An arginine near the N terminus of the target, a copper-binding protein from Erythrobacter aureus, reaches from a loop into a cluster of acidic and hydrophobic nanobody side chains. All structures and binding effects described here are model predictions, and experiments might show otherwise.

Target sequence: MTNARRFSPIFVATVTPASIATGTAKNGNDYAKMQGATVQQDGKADKTMTVMAFGDQHAEVADHLIEGQPVDLAVQYDGGSLKVIGLPRAKAA

Starting nanobody: EVQLLESGGGLVQPGGSLRLSCAASGRTDGVHILAWFRQAPGKERELVSEIDIDYIPEYADSVKGRFTISRDNSKNTLYLQMNSLKPEDTAVYYCNALEVTYEGEEDYWGQGTLVTVSS

Backbone model:
Amino acid sequence: MTNARRFSPIFVATVTPASIATGTAKNGNDYAKMQGATVQQDGKADKTMTVMAFGDQHAEVADHLIEGQPVDLAVQYDGGSLKVIGLPRAKAA
Amino acid sequence: EVQLLESGGGLVQPGGSLRLSCAASGRTDGVHILAWFRQAPGKERELVSEIDIDYIPEYADSVKGRFTISRDNSKNTLYLQMNSLKPEDTAVYYCNALEVTYEGEEDYWGQGTLVTVSS
Repeated sequence: MTNARRFSPIFVATVTPASIATGTAKNGNDYAKMQGATVQQDGKADKTMTVMAFGDQHAEVADHLIEGQPVDLAVQYDGGSLKVIGLPRAKAA
Repeated sequence: EVQLLESGGGLVQPGGSLRLSCAASGRTDGVHILAWFRQAPGKERELVSEIDIDYIPEYADSVKGRFTISRDNSKNTLYLQMNSLKPEDTAVYYCNALEVTYEGEEDYWGQGTLVTVSS
């Protein structure tokens, strides 16, 4: 089965935030910025990246973002950073 | 589990406009990304535009400035406003919903709606 091609890669990563800065963007969306986060993906070397969550995606994951604690997130590349697109879903039964 | 139903396709002359709609139903709360794809006869299906809720929408280069993706969360509806249509835009347009799971990406597709741009 072939997945549809997207403009940028999408995957699940285990993200460990080093710091979490929160705020409200000009458009009114709340956000969390995780600069220096450790990003782990099965079969790949760990990376240090900026991870961003905005608006509804931030609201969905906000209670899971704790400095120093790993969390699994669905993410997509956005330039040299990752954007959070939500929590990974369990496969339907 | 997610059902998608497109509408709004038709025959239009070059330079014209159409607005496509995609009604989503079922278990839509798990969807991460909504998108429009298209497939012209004899060609591969291609991504036209995608949107996650609060990020800036992305577009294929061939449609930038002419097409606008949008959504109405209160109606679980995705739209594609297509302006300045060209014969090269002729294709079946498909609504797509993506869920990201621990096991990979899961795509849901509508049946498609035909857009024909012809003199």

Numbering is sequential along each chain. The arginine, target Arg6, forms salt bridges with nanobody Glu50 and Asp107. Each candidate carries mutations in the nanobody and is compared with the parent, the best design so far.

The first candidate changes isoleucine 33 to valine and aspartate 54 to asparagine. Ile33 in CDR1 rests against target Ile85, while Asp54 in CDR2 hydrogen-bonds to the backbone of target Asp56, close to its negative charge. The variant is predicted to bind far less strongly than the parent. No reliable complex emerges to show which mutation is responsible.

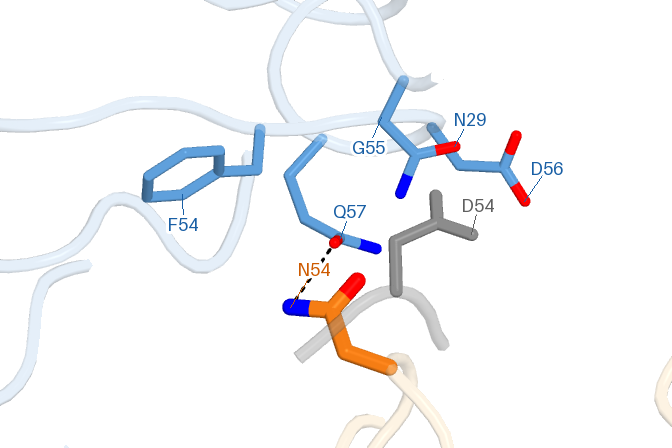
Aspartate 54 to asparagine, with the old side chain gray, the new one orange, and target residues including Gly55, Asp56 and Gln57 blue. These views use one predicted model apiece and draw its polar contacts as dashes; the text follows the consensus of the predictions, so the two can differ.

The next candidate changes glutamate 50 to aspartate, tyrosine 55 to proline, tyrosine 102 to serine and glutamate 105 to aspartate. The original residues touch target Arg6, Phe54, Pro88 and Ile10, respectively. The variant behaves as a severely compromised binder in the model. Its placement is uncertain, but smaller side chains may fall short of these partners.

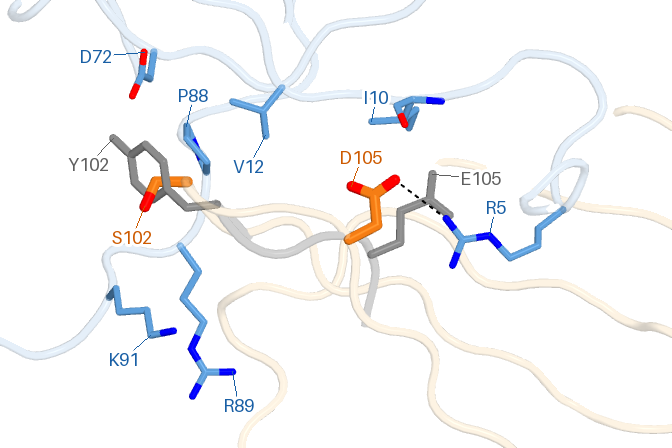
Tyrosine 102 to serine and glutamate 105 to aspartate, near target Ile10, Asp72 and Pro88.

Isoleucine 33 to leucine is paired with tyrosine 59 to aspartate. Ile33 contacts target Ile85, and Tyr59 only grazes target Phe7. Here the pair sharply lowers predicted binding. Without a dependable binding geometry, the cause remains open.

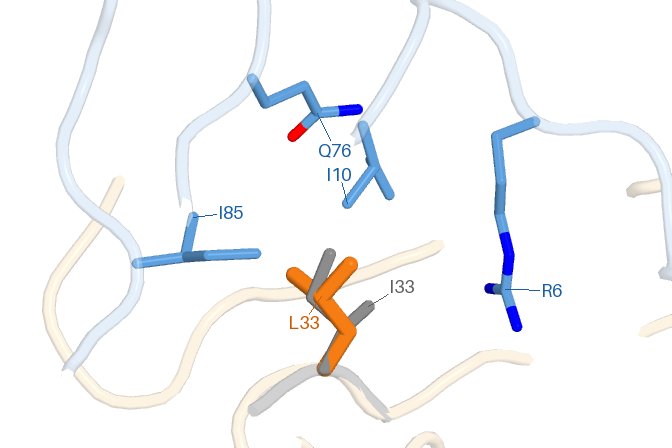
Isoleucine 33 to leucine, superimposed on the parent complex near target Ile10, Gln76 and Ile85.

Another candidate combines glycine 30 to threonine, isoleucine 53 to glutamate, valine 100 to leucine and threonine 101 to serine. Ile53 lies against target Asp56, and the others contact target Arg89. Computed binding is much weaker than the parent's. The complex is unresolved, although repulsion between Glu53 and target Asp56 could contribute.

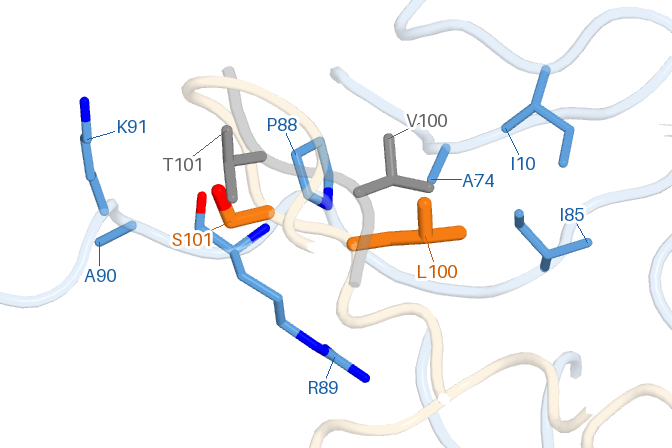
Valine 100 to leucine and threonine 101 to serine, overlaid on the parent complex near target Ala74 and Arg89.

Still on the starting design, glycine 30 to serine joins aspartate 54 to asparagine, glutamate 58 to arginine and glutamate 105 to threonine. The original residues meet target Arg89, Asp56, Phe7 and Ile10, respectively. The variant behaves as an improved binder in the prediction and becomes the parent. Ser30 adds packing against target Arg89, Asn54 hydrogen-bonds to target Gln57 and the backbone of Phe54 and Asp56, and Arg58 bonds to target Ser8. Thr105 only brushes target Ile10. Relief of repulsion at target Asp56 plausibly helps, though no mutation is isolated. The presence of Asn54 here casts suspicion on Val33 in the first candidate.

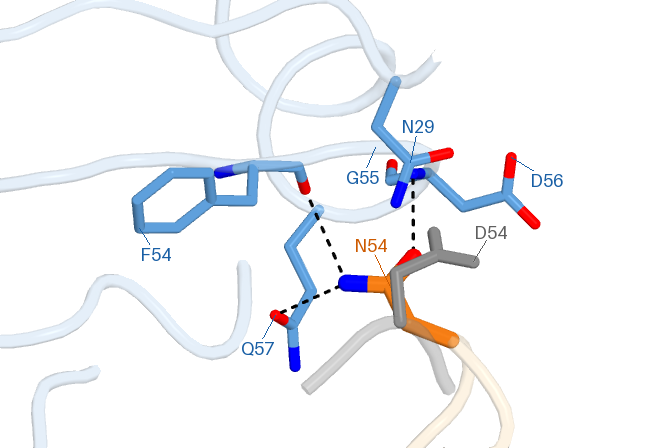
Aspartate 54 to asparagine, beside target Phe54, Asp56 and Gln57.

Histidine 32 to glutamate comes with leucine 98 to glutamine. His32 lies across target Ile85, Gly86 and Arg89 and hydrogen-bonds to the Leu87 backbone; Leu98 touches target Arg6 and Ile10. Here the mutations greatly lower modelled binding. No trustworthy arrangement is found, perhaps because flexible polar side chains suit these partly nonpolar surfaces poorly.

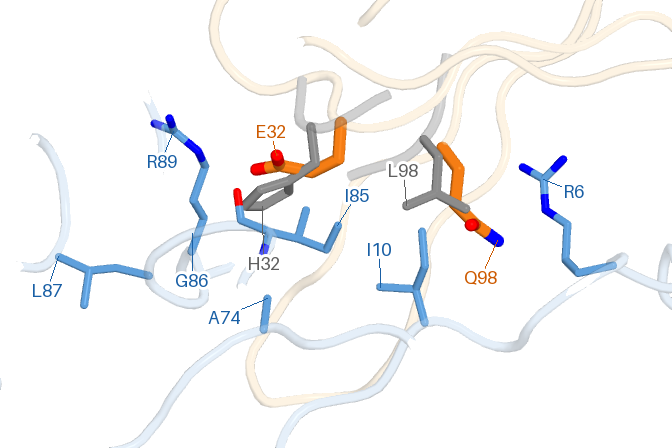
Histidine 32 to glutamate and leucine 98 to glutamine, near target Arg6, Ile10, Ile85 and Leu87.

The following candidate changes isoleucine 33 to phenylalanine, arginine 58 to lysine, asparagine 96 to alanine and tyrosine 102 to isoleucine. Ile33 now only skims the target, Arg58 and Asn96 hydrogen-bond to target Ser8 and Arg6, respectively, and Tyr102 covers target Asp72, Pro88 and Arg89. The variant is expected to bind far less strongly than the parent. Phe33 gains packing against target Ile10 and Ile85, but those hydrogen bonds disappear, Ile102 covers less surface, and Glu50 loses its salt bridge. Looser engagement of target Arg6 is a likely contributor.

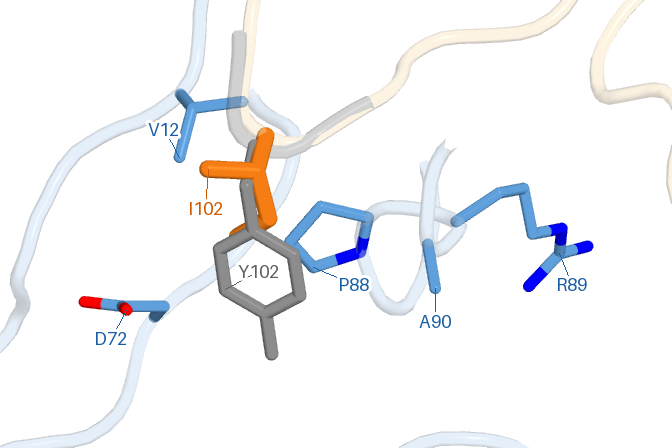
Tyrosine 102 to isoleucine, beside target Asp72, Pro88 and Arg89.

Isoleucine 53 to asparagine is tested with arginine 58 to lysine. Ile53 contacts target Asp56 and Gln57, and Arg58 contacts target Phe7 and Ser8. The variant is modelled as an improved binder, and both mutations are kept. Asn53 makes little contact, while Lys58 stays on target Phe7, loses the Ser8 bond and approaches the like charge of target Lys83. Although His32 gains target Ala74, the contacts do not readily explain the improvement.

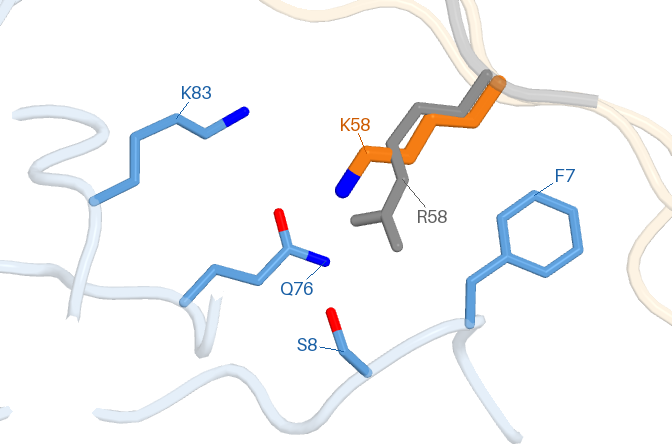
Arginine 58 to lysine, near target Phe7, Ser8 and Lys83.

Serine 30 to glutamate and glutamate 99 to leucine both replace residues lying against target Arg89. Here the pair raises predicted binding and is carried forward. Both new side chains retain that packing. Elsewhere, Arg27 gains a hydrogen bond to the target Ala90 backbone, His32 bonds to target Arg89, and Ile33 regains target Ile85. CDR1 may therefore sit more snugly along this stretch.

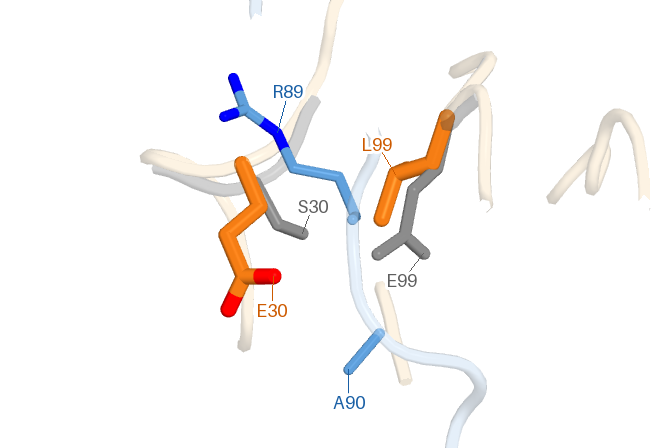
Serine 30 to glutamate and glutamate 99 to leucine, with target Arg89 and Ala90.

Asparagine 54 to serine is combined with leucine 99 to valine, valine 100 to phenylalanine and tyrosine 102 to arginine. Asn54 bonds to the target backbone at Phe54 and Asp56, Leu99 touches target Arg89, and Val100 and Tyr102 pair with that arginine backbone to backbone. Predicted binding falls far below the parent's. Ser54 bonds only to target Gln57, Phe100 adds target Ile10, and Arg102 forms a salt bridge with target Asp72 but loses its backbone pairing. The new contacts apparently cannot offset the losses, which extend to Arg27 and His32 in CDR1.

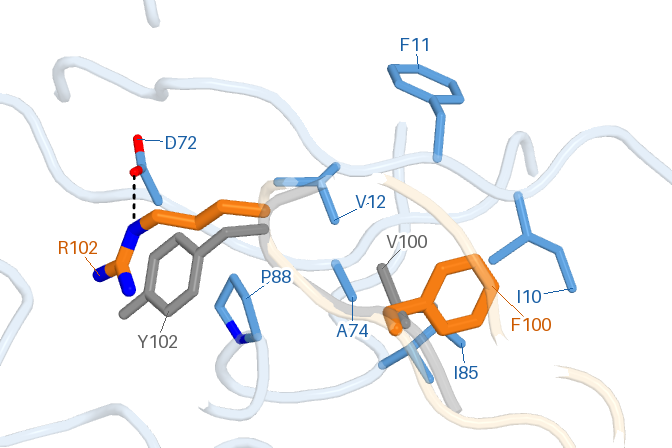
Valine 100 to phenylalanine and tyrosine 102 to arginine, near target Ile10, Val12, Asp72 and Ala74.

Glutamate 50 to glutamine accompanies tyrosine 59 to arginine. Glu50 pairs with target Arg6 and hydrogen-bonds to target Gln76, whereas Tyr59 scarcely reaches target Phe7. The variant behaves as a compromised binder in the model. Gln50 touches target Phe7 but loses both polar interactions, and Arg59 remains peripheral, so the missing negative charge is the likelier cause.

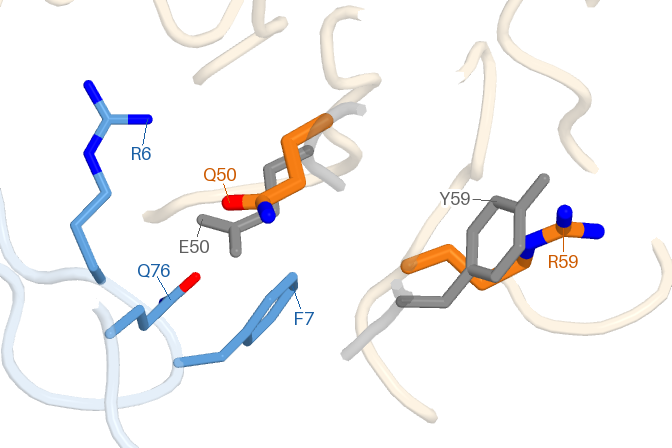
Glutamate 50 to glutamine and tyrosine 59 to arginine, with target Arg6, Phe7 and Gln76.

A further candidate changes glutamate 30 to serine, asparagine 54 to aspartate, lysine 58 to arginine and tyrosine 102 to leucine. The parent residues contact target Arg89, Asp56, Phe7 and Pro88, respectively. Here the combination steeply lowers computed binding. The nanobody cannot be placed reliably; renewed repulsion at target Asp56 is one possible reason.

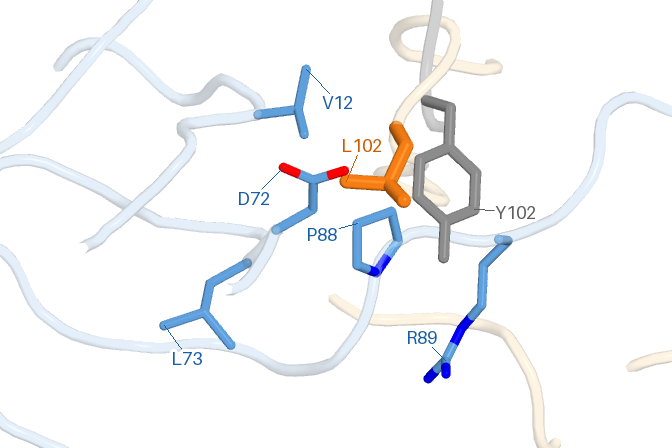
Tyrosine 102 to leucine, superimposed on the parent complex near target Asp72, Pro88 and Arg89.

Lysine 58 to arginine and tyrosine 102 to leucine are then tested by themselves, at the same contacts with target Phe7 and Pro88. The variant is predicted to bind about as strongly as the parent, which is retained. Arg58 recovers the bond to target Ser8, while Leu102 keeps target Asp72 and Pro88 but loses Arg89. These effects may be small or may cancel, and the result implicates Ser30, Asp54 or both in the preceding loss.

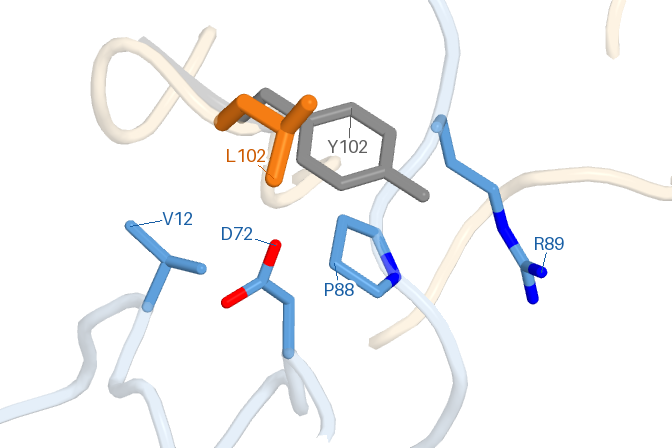
Tyrosine 102 to leucine, beside target Val12, Asp72, Pro88 and Arg89.

Histidine 32 to leucine is paired with asparagine 54 to tyrosine. His32 hydrogen-bonds to target Leu87 and Arg89, and Asn54 to target Phe54, Asp56 and Gln57. The variant is modelled as a severely compromised binder. Tyr54 finds backbone bonds at target Phe54 and Val84, but Leu32 retains only target Ile85, and Glu30 and Leu99 lose interactions with target Arg89. Together with the earlier glutamate replacement, this suggests that position 32 needs both packing and suitable hydrogen bonding.

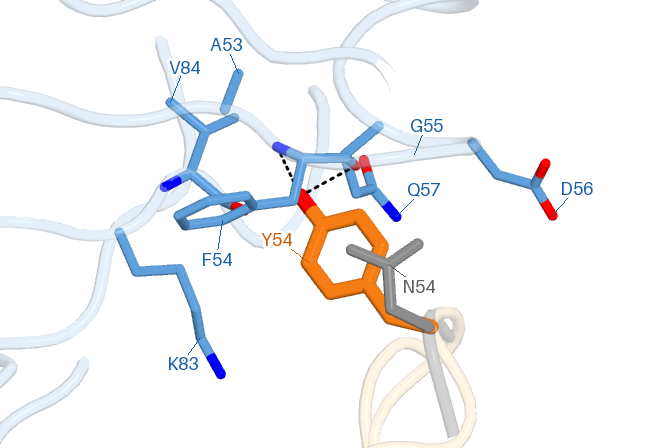
Asparagine 54 to tyrosine, near target Phe54, Gln57, Lys83 and Val84.

Aspartate 29 to glutamate joins glutamate 30 to glutamine, lysine 58 to isoleucine and threonine 101 to histidine. Asp29 grazes target Arg89, Glu30 lies against it, Lys58 touches target Phe7, and Thr101 spans target Arg89 to Lys91. The variant is expected to bind less strongly than the parent. Glu29, Gln30 and Ile58 keep similar contacts. His101 trades packing for a bond to the target Arg89 backbone, and Tyr102 loses its pairing there, suggesting that the larger ring displaces CDR3.

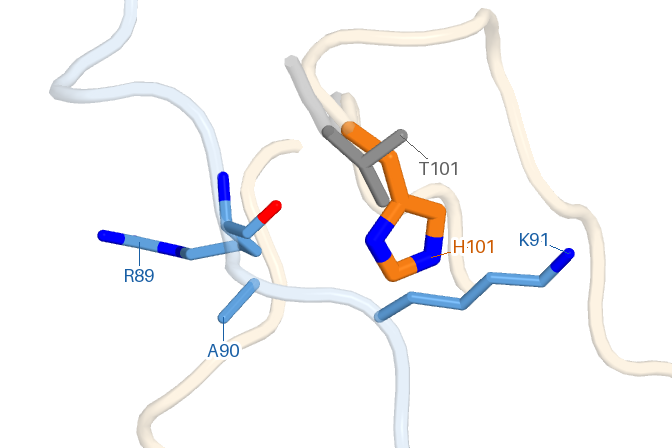
Threonine 101 to histidine, with target Arg89, Ala90 and Lys91.

Leucine 99 to tryptophan comes with glutamate 103 to arginine. Leu99 rests against target Arg89, and Glu103 forms a salt bridge with target Lys91. Here the pair lowers predicted binding. Trp99 keeps its contact and Glu30 gains a salt bridge to target Arg89, but Arg103 now faces a like charge, and Arg27 and His32 lose target contacts. Repulsion and added bulk may both contribute.

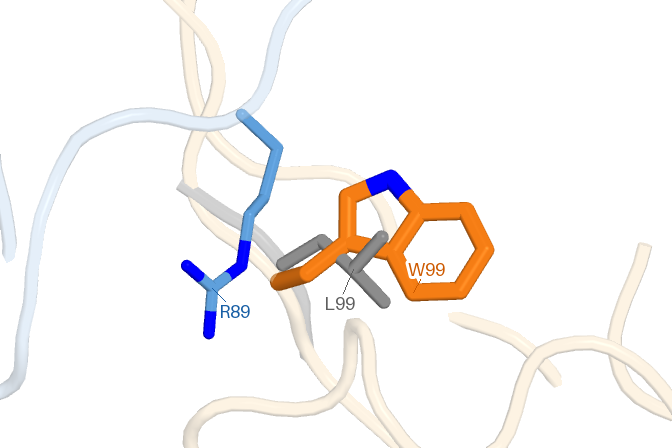
Leucine 99 to tryptophan, beside target Arg89.

The best design overall carries glycine 30 to glutamate, isoleucine 53 to asparagine, aspartate 54 to asparagine, glutamate 58 to lysine, glutamate 99 to leucine and glutamate 105 to threonine. It is predicted to bind far better than the starting nanobody, through a confidently modelled interface.

Final sequence: EVQLLESGGGLVQPGGSLRLSCAASGRTDEVHILAWFRQAPGKERELVSEIDNNYIPKYADSVKGRFTISRDNSKNTLYLQMNSLKPEDTAVYYCNALLVTYEGTEDYWGQGTLVTVSS

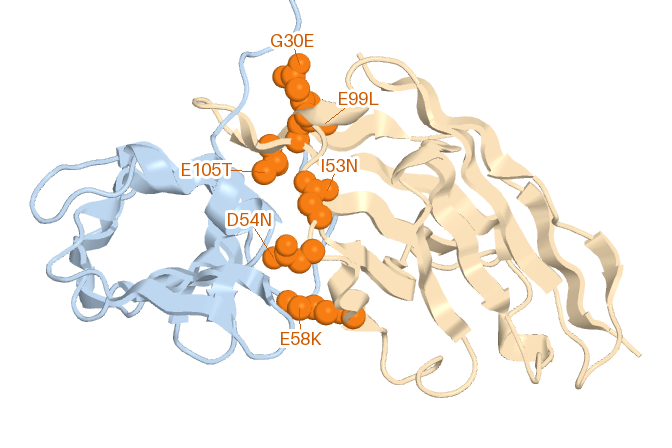
The final complex, with the target pale blue, the nanobody pale orange, and side chains that differ from the start as orange spheres.

The predictions favor a binder that surrounds both target Arg6 and target Arg89. For the first, the nanobody supplies acidic Glu50 and Asp107, polar Asn96, and hydrophobic Phe37, Leu47 and Leu98. For the second, it supplies the hydrogen-bonding ring of His32, packing from Glu30, Leu99 and a compact Thr101, and backbone pairing through Val100 and Tyr102. Neutral, polar Asn54 appears to suit the surface around target Asp56, while acidic Asp52 and Glu103 complement target Lys83 and Lys91. Nanobody position 58 accommodates lysine or arginine against target Phe7, and leucine is tolerated at 102 alongside Arg58.

The predictions disfavor candidates that shorten or neutralize nanobody Glu50, replace His32 or Ile33, enlarge Val100 or Thr101, or set like charges beside target Asp56 or Lys91. Because every candidate combines mutations, these preferences at single positions remain inferences.